# Substitutions in a nanobody directed at a DeoR-like sensor domain

The surface covered by the nanobody spanned helical segments, short stretches of strand and the loops joining them, and it mixed exposed backbone and small alanine and glycine residues with several charged side chains. It belonged to the target, a DeoR-like transcriptional repressor C-terminal sensor domain-containing protein from Mesorhizobium. All structures and binding effects described here were model predictions, and experiments might show otherwise.

Target sequence: MRHGAAEQPGAEEARAPELTVATNSPGVASALADLPLVELFVLGGRYVRDLGTCVGGDTLAAVAQLGADLYFLGSCGLDASRGVTAFDSAEAEVKRAMAGNSAGIVIVVTNDKLATAAPYRVAAPDAISHLVVDKTAPSPILADFERLGAEIHFA

Starting nanobody (VHH, 118 residues): QVQLQESGGGLVQAGGSLRLSCTTSGFTVNNRQLSWFRQAPGEEREFVGRIERYSGVTRYADSVKGRFTISRDNAKNTFYLQMNSLKTEDTAVYYCAAVDLIPATSYWGQGTQVTVSS

Predicted complex (target, then binder):
């Protein structure tokens, strides 16, 4: 038996998505697929196993159709002088496109990624809106990002 | 070619107000993340505030919250820093900056001096 009748005034509010997520990661898409208040857009394309994500022209075309409030970016090098970087050029291309279609960028990294850089630039150091790090992250590195305009959050 | 030019700096008494302008060319001001930074003598450049592209959400350093306001004027291709309730510790060279994501680069103006006297 469906319970929609008991929620007629609140059902429209309860059925309206409270969060819209677009992802090029099949793993993220699968994790979110059954959440009822999440509107999910799956950005397909050529899947690259080592990256765990889709890349290439079809993925870029899908990203171009969407704008976002926030882009959550992990699996990257992060350095105060070089900014956000990636090791794969196709990966960097999609990350740049997602960052460019978003109002803000949230970097989520483990300590081993701090003060590291890879060949392909994704975002400038002062483009980072929020930085989510472990509570044990070295304070001098975090001070550099605060001076560049990032808001620091501890996980 | 992206260019940024600050203006409006000068000498002002503590408690006073000043409005800085950043005139831009080579891009539209609402289509870039735009920031103000400052550098006091002997110190590193520090973030003052930012306006995000599209949404227009603003964020400020704790030291200036409630006193400084960023705005933009698309018709003049200019964005502003309104500085109120100025303190002597606000004395610095102020820089405007814009982020270009392809390539992943920031563009900077040459700076304008703000001096707050007691």
């Amino acid at each position: 038996m469906r319970h929609g009748a008991a929620e007629q005034p609140g059902a429209e509010e309860a059925r309206a998505p409270e969060l819209t997520v677009a992802t090029n990661s099949p793993g993220v898409a699968s994790a979110l697929a059954d959440l009822p208040l999440v509107e999910l857009f799956v950005l397909g394309g050529r899947y690259v196993r080592d990256l765990g994500t889709c890349v290439g022209g079809d993925t870029l075309a899908a990203v171009a159709q969407l704008g976002a409030d926030l882009y959550f970016l992990g699996s990257c090098g992060l350095d105060a002088s070089r900014g956000v970087t990636a090791f794969d050029s196709a990966e960097a291309e999609v990350k740049r496109a997602m960052a460019g279609n978003s109002a803000g960028i949230v970097i989520v990294v483990t300590n081993d990624k701090l003060a590291t850089a890879a060949p392909y630039r994704v975002a400038a150091p002062d483009a980072i809106s929020h930085l989510v790090v472990d509570k044990t992250a070295p304070s001098p590195i975090l001070a550099d990002f605060e001076r560049l305009g990032a808001e620091i959050h501890f996980a | 070619q992206v260019q940024l030019q600050e203006s409006g700096g000068g000498l002002v008494q503590a408690g006073g107000s000043l409005r800085l302008s950043c005139t831009t060319s080579g891009f539209t001001v609402n289509n870039r993340q735009l920031s103000w930074f400052r550098q006091a003598p002997g110190e590193e450049r520090e973030f003052v505030g930012r306006i995000e592209r599209y949404s227009g959400v603003t964020r400020y350093a704790d030291s200036v919250k409630g006193r400084f306001t960023i705005s933009r004027d698309n018709a003049k291709n200019t964005f502003y820093l309104q500085m109120n309730s100025l303190k002597t510790e606000d004395t610095a060279v102020y820089y405007c900056a814009a982020v270009d994501l392809i390539p992943a680069t920031s563009y900077w103006g040459q700076g304008t001096q703000v001096t707050v006297s007691s």

Residues were numbered sequentially along each chain, without an antibody numbering scheme. Each mutant was made from, and compared with, the working design, meaning the best-ranked sequence up to that point.

## Contacts around target Asp126 and Gly100

In CDR1 of the binder, Gln33 hydrogen-bonded to the backbone of target Asp126 and rested against Ala127. With the substitution Q33W, predicted affinity was lower. The mutant could not be placed reliably on the target, but a rigid indole was probably a poor replacement for a slender amide that reached the backbone.

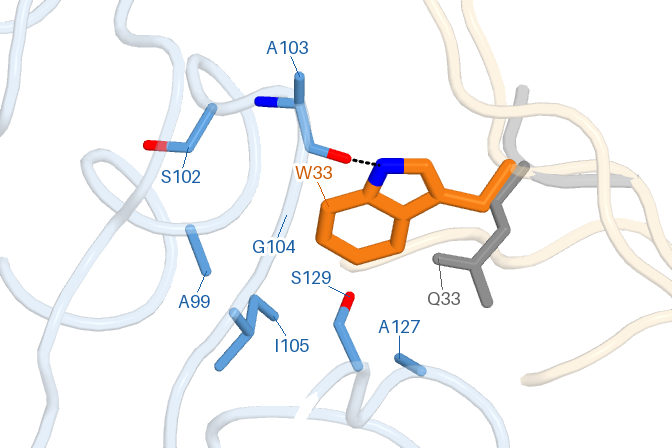
The Q33W substitution near target Ala103, Ala127 and Ser129, with the old side chain in gray, the new one in orange and target residues in blue. In every panel, a dashed line is a polar contact in that particular model; the text follows the consensus of the predictions, so the two can differ.

S106F replaced a CDR3 serine that hydrogen-bonded to target Asp126. The modelled interaction became far weaker, and the binding geometry was uncertain. Phenylalanine has no hydroxyl to offer a carboxylate, and its ring may also have crowded the site.

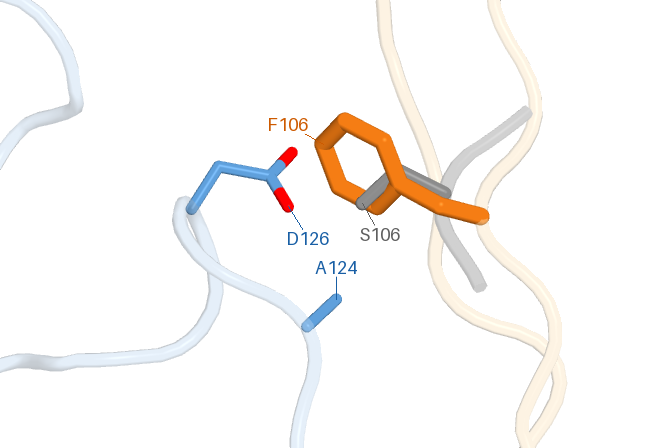
S106F, laid onto the pose of the earlier design, beside target Ala124 and Asp126.

S106T kept a hydroxyl at the position facing target Asp126 and added a methyl group. This mutant ranked worse than the working design and yielded no dependable contacts. Since the loss was smaller than with phenylalanine, the site appeared to favor a hydroxyl, preferably on a small, unbranched side chain.

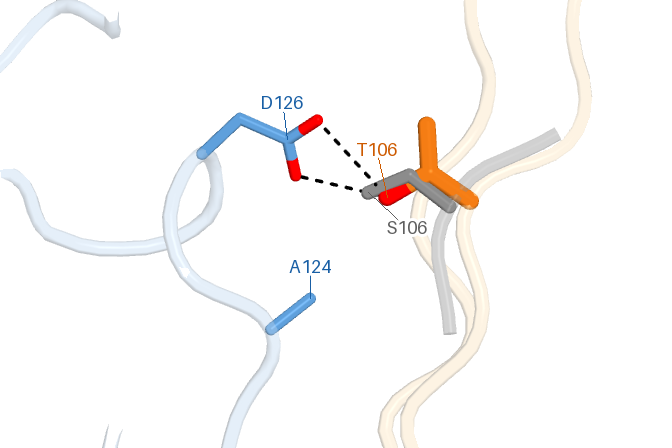
S106T with target Ala124 and Asp126.

In CDR2, R53D reversed the charge of an arginine that hydrogen-bonded to the backbone of target Gly100. The substitution was predicted to be deleterious. Its structure remained uncertain, although aspartate, being short and unable to donate a hydrogen bond, would not be expected to reproduce the arginine's contact.

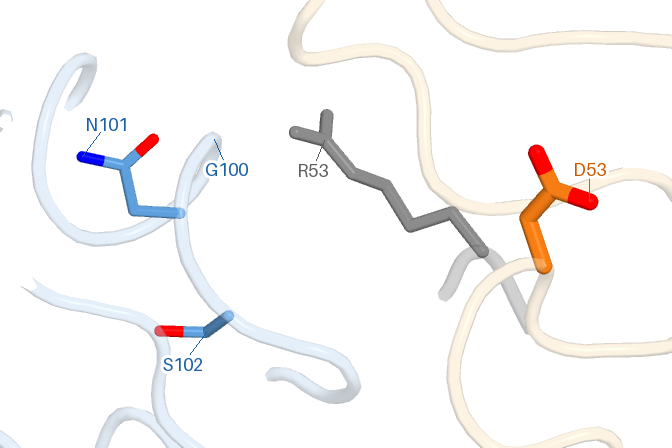
R53D beside target Gly100, Asn101 and Ser102.

One mutant combined R53E, V99G and S106H. Binder Arg53 and Ser106 had hydrogen-bonded to target Gly100 and Asp126, respectively, while Val99 in CDR3 had lain against target Asp126 and Ala127. Predicted binding was much weaker, and no trustworthy arrangement of the complex emerged. Both hydrogen bonding and packing may have suffered, but the loss could not be assigned to any one substitution. The starting sequence remained the working design.

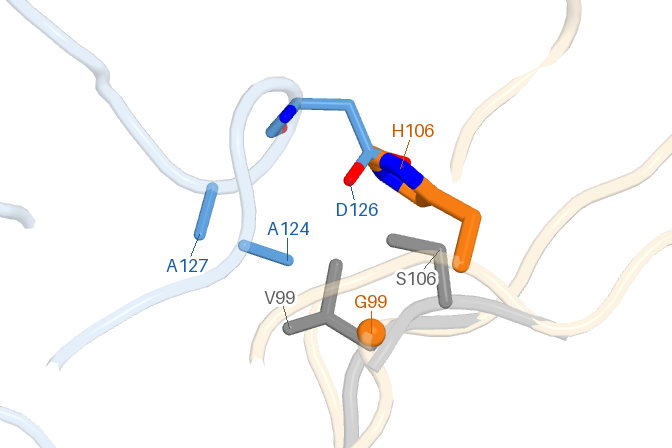
S106H and V99G, laid onto the pose of the earlier design, with target Ala124, Asp126 and Ala127.

## CDR3 packing and the edge of CDR1

I102Y introduced an aromatic ring in CDR3, where isoleucine had touched Arg96 on a target helix. Predicted affinity was higher, and the mutant became the working design. Tyr102 contacted the same arginine, so the gain came with no new partner. A flat, partly polar ring may have suited this charged neighbor better than a purely aliphatic side chain.

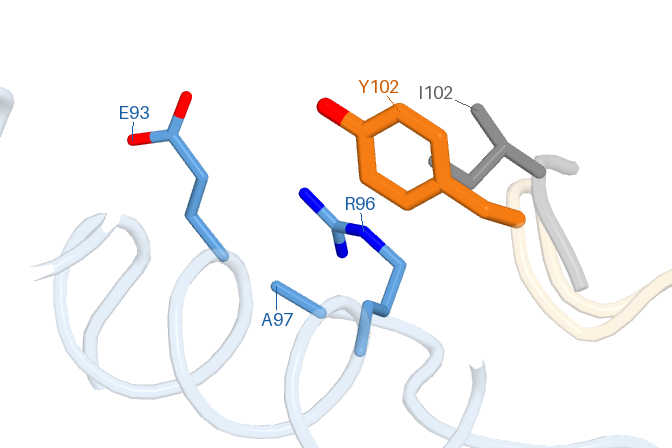
I102Y beside target Glu93, Arg96 and Ala97.

On this background, V99T exchanged a methyl group for a hydroxyl in the valine that met target Asp126 and Ala127. The mutant ranked far worse, and its position on the target was poorly defined. Because threonine and valine are nearly identical in shape, polarity was the likely cause: a hydroxyl that gives up water without finding a new partner is costly to bury.

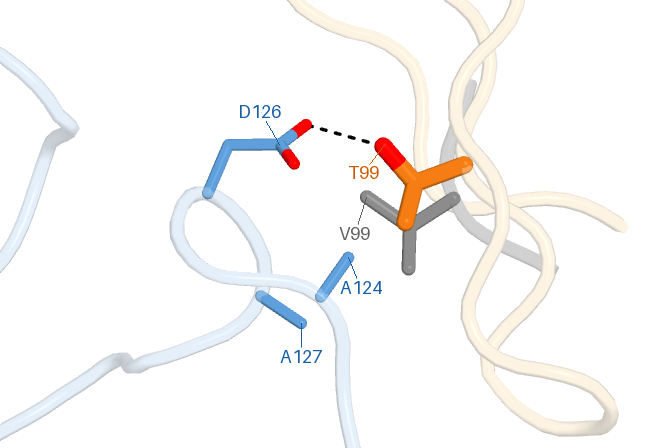
V99T with target Ala124, Asp126 and Ala127.

Asn31 in CDR1 had no persistent contact with the target, and N31D gave this position a negative charge. The modelled interaction weakened. Asp31 made no lasting contact either, but elsewhere binder Gln33 lost its packing with target Ala127, Val99 its packing with target Asp126, and Arg50 a hydrogen bond to the backbone of target Ile128. Binder Glu46 gained a contact with target Arg147. These changes suggested an indirect effect on how the nanobody was seated.

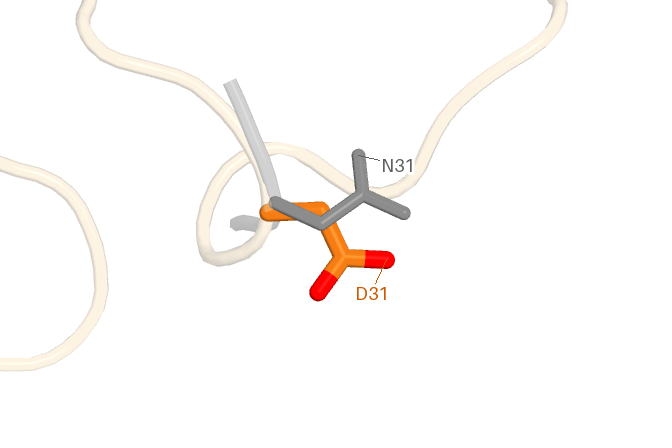
N31D, with no target residue near enough to be drawn.

V99A shortened the binder side chain lying against target Asp126 and Ala127 while keeping it nonpolar. Predicted binding was weaker, so valine was retained. Ala99 still touched target Ala127 but no longer reached Asp126, and the hydrogen bond from binder Gln33 moved from the backbone of Asp126 to that of Ala127. Taken with V99T, this implied that underfilling the site cost less than making it polar.

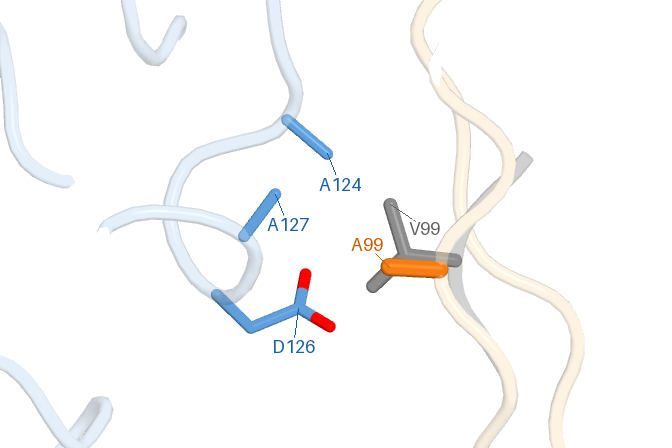
V99A beside target Ala124, Asp126 and Ala127.

## The CDR2 face and the target strand at Arg121 to Ala123

E52R reversed the charge of a CDR2 glutamate that hydrogen-bonded to target Ser129 and touched Ala103. It was predicted to be strongly deleterious, and the new contacts could not be established. Arginine probably could not take over as a hydrogen-bond acceptor, and it added bulk and positive charge to a region already holding binder Arg50 and Arg53.

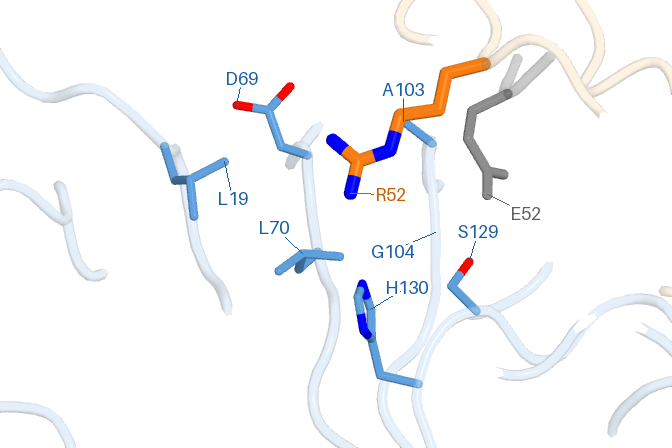
E52R among target Asp69, Ala103, Ser129 and His130.

In the working design, Arg50 of CDR2 hydrogen-bonded to the backbones of target Asp126, Ile128, Leu148 and Gly149, and also lay against Gly149. With R50Y, predicted affinity was far lower. No reliable complex was obtained, but the chemistry suggested a reason: a guanidinium group can donate hydrogen bonds to several carbonyls at once, which a tyrosine hydroxyl cannot.

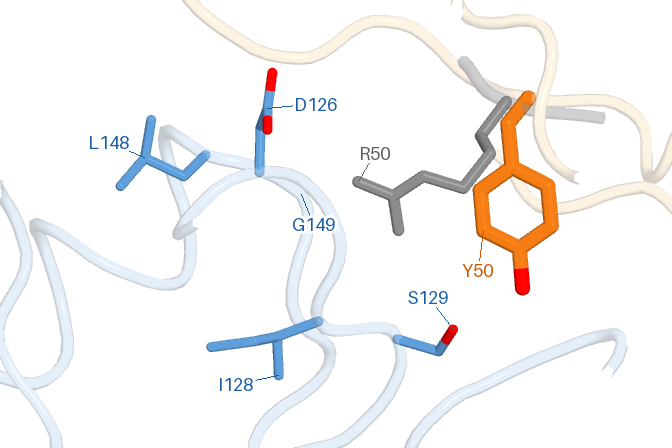
R50Y with target Asp126, Ile128, Leu148 and Gly149.

R53G removed the side chain that bonded to the backbone of target Gly100 and, in this background, also touched Ala103. The modelled interaction became much weaker, leaving the orientation of the binder in doubt. As with aspartate, the loss of a long hydrogen-bond donor was a plausible cause, and glycine may additionally have loosened CDR2.

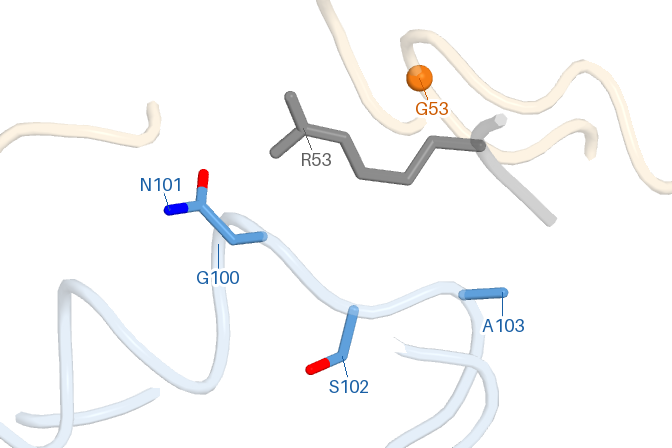
R53G beside target Gly100, Asn101, Ser102 and Ala103.

Ala104 in CDR3 sat against Arg121 and Ala123 of a target strand, and A104Y enlarged it to an aromatic residue. The mutant ranked far below the working design. Although its contacts were not resolved, the simplest inference was that the two proteins approached too closely here to admit a ring.

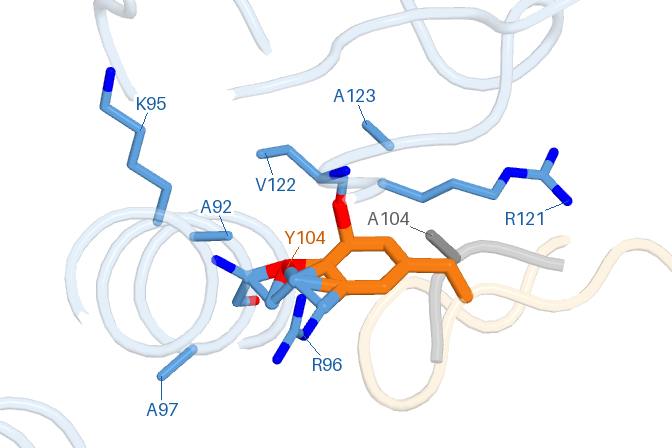
A104Y among target Lys95, Arg96, Arg121 and Ala123.

R59M placed an uncharged chain in CDR2, where arginine had hydrogen-bonded to the backbones of target Gly149 and Ala150 and had both touched and formed a salt bridge with Glu151. Predicted binding was far weaker, with no well-defined mode of association. Methionine offers length and flexibility but cannot supply those polar interactions, which suggested that the charged head of the arginine mattered. The working design still carried I102Y alone.

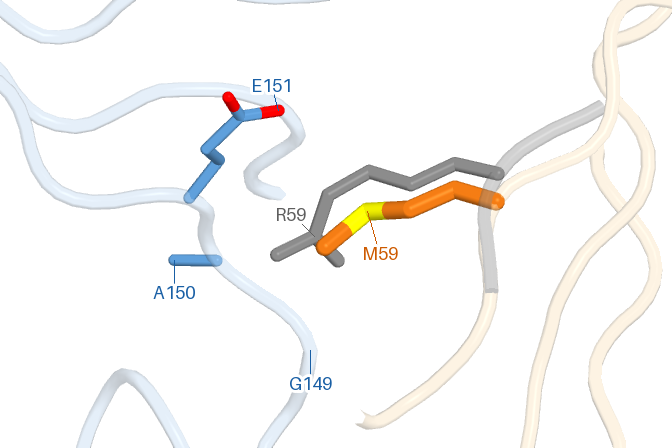
R59M with target Gly149, Ala150 and Glu151.

## The target helix and loop from Arg96 to Ala103

Q33H, S55V and Y102T were introduced together. Binder Gln33 had engaged the backbone of target Asp126 and touched Ala127, Ser55 in CDR2 had grazed target Ala103, and Tyr102 had rested on target Arg96. The combination was predicted to be deleterious and was not retained. His33 instead touched target Ala103 and hydrogen-bonded to its backbone, Val55 made no stable contact, and Thr102 only brushed target Arg96 and Gly100. Binder Arg50 also lost its bond to the backbone of target Ile128. Reduced contact at Asp126 or Arg96 could have explained the result, but the individual effects were not separable.

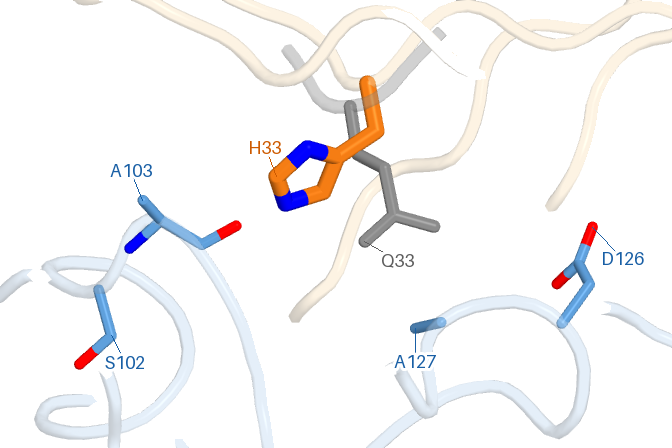
Q33H beside target Ser102, Ala103, Asp126 and Ala127.

S55T, L101G and Y102E were likewise introduced together. In the working design, Ser55 made only glancing contact with target Ala103, Leu101 in CDR3 lay on target Gly100, and Tyr102 met target Arg96. The modelled interaction grew stronger, and all three substitutions passed into the working design.

Thr55 now sat against target Ala103, Gly101 had no sustained contact, and Glu102 lay along target Arg96. Nearby, binder Tyr54 gained contacts with target Ser102 and Ala103, as did binder Pro103 with target Arg96. Against this, binder Gln33 lost its packing with target Ala127, and binder Arg59 lost its bond to the backbone of target Ala150 and its salt bridge with Glu151. An acidic residue beside Arg96 may have been electrostatically favorable even without a salt bridge, although this mutant alone could not show which substitution was responsible.

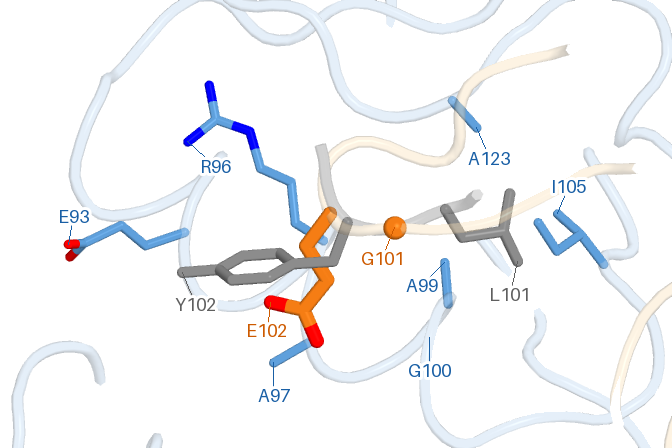
Y102E and L101G with target Glu93, Arg96, Ala99 and Gly100.

E102Y restored tyrosine in place of the glutamate lying along target Arg96, leaving binder Thr55 and Gly101 unchanged. Predicted affinity was lower, and glutamate was kept. Tyr102 still touched Arg96, and binder Arg59 even recovered its salt bridge with target Glu151, so the contacts did not account for the loss. The comparison did isolate a preference for glutamate over tyrosine in this background, plausibly because its charge complemented the arginine.

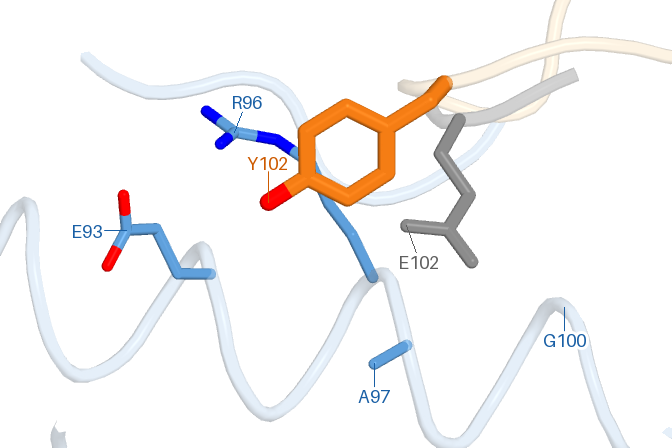
E102Y beside target Glu93, Arg96, Ala97 and Gly100.

G101Y placed a large side chain where the binder's glycine had made no regular contact with the target. Predicted binding was stronger, and this mutant became the working design. Tyr101 covered target Ala99 and Gly100, whose small size probably left a flat patch of helix suited to a ring. Binder Glu102 now formed a salt bridge with target Arg96, binder Ala104 also reached that arginine, and binder Val99 gained contact with target Asp126. In CDR2, Tyr54 lost its contacts with target Ser102 and Ala103, and Thr55 its contact with Ala103. The closer fit of CDR3 appeared to outweigh these losses.

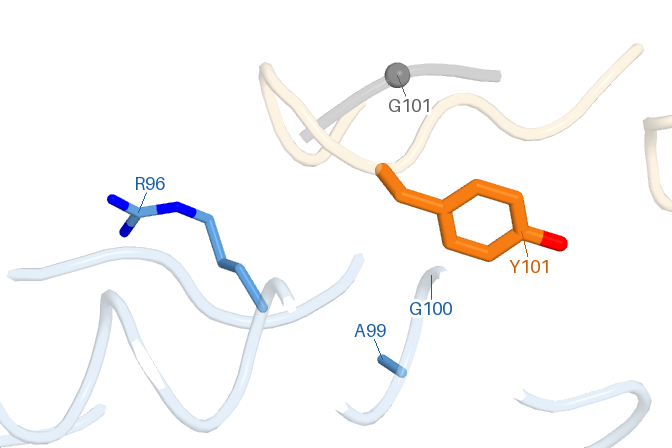
G101Y with target Arg96, Ala99 and Gly100.

## The interface as a whole

The best design overall was this last mutant, which differed from the start by S55T, L101Y and I102E. It ranked far better than the starting nanobody, and its interface was predicted with confidence.

Final sequence: QVQLQESGGGLVQAGGSLRLSCTTSGFTVNNRQLSWFRQAPGEEREFVGRIERYTGVTRYADSVKGRFTISRDNAKNTFYLQMNSLKTEDTAVYYCAAVDYEPATSYWGQGTQVTVSS

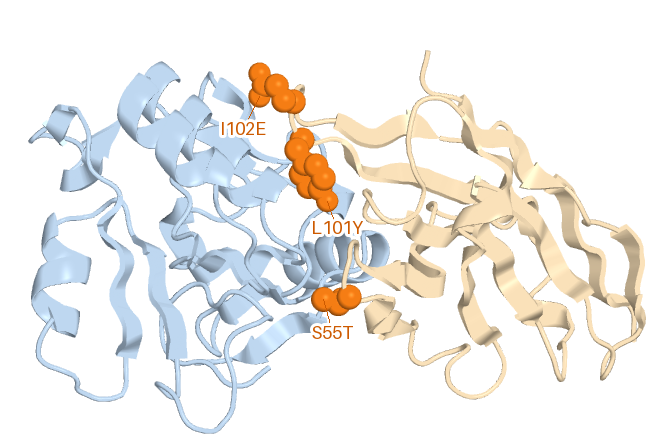
The whole final complex, with the target in pale blue, the binder in pale orange and the side chains that differ from the start as orange spheres.

In CDR2, the predictions favored long, charged side chains able to form hydrogen bonds. Arginines at binder positions 50, 53 and 59 engaged the target backbone at Gly100, Gly149 and Ala150, with Arg59 also pairing with target Glu151, while Glu52 bonded to target Ser129. Every replacement tried at these positions ranked worse. Framework residues Phe37, Glu44 and Phe47 covered target Arg147 to Gly149, but were never varied.

Around target Asp126 and Ala127, the models preferred a close fit of modest side chains: glutamine at binder position 33, nonpolar valine at 99 and serine at 106. Against the target helix, they favored an acidic residue at 102 beside Arg96 and tyrosine over glycine at 101, although tyrosine was never compared directly with the original leucine. The contribution of binder Thr55 was not isolated.

The predictions argued against aromatic bulk at binder positions 33, 104 and 106, a polar or smaller residue at 99, aspartate at 31, and removal or reversal of the CDR2 charges. Overall, they favored a binder that preserved its hydrogen bonds to the target backbone, kept its closely fitted residues small, and matched the helix from Arg96 to Gly100 in both shape and charge.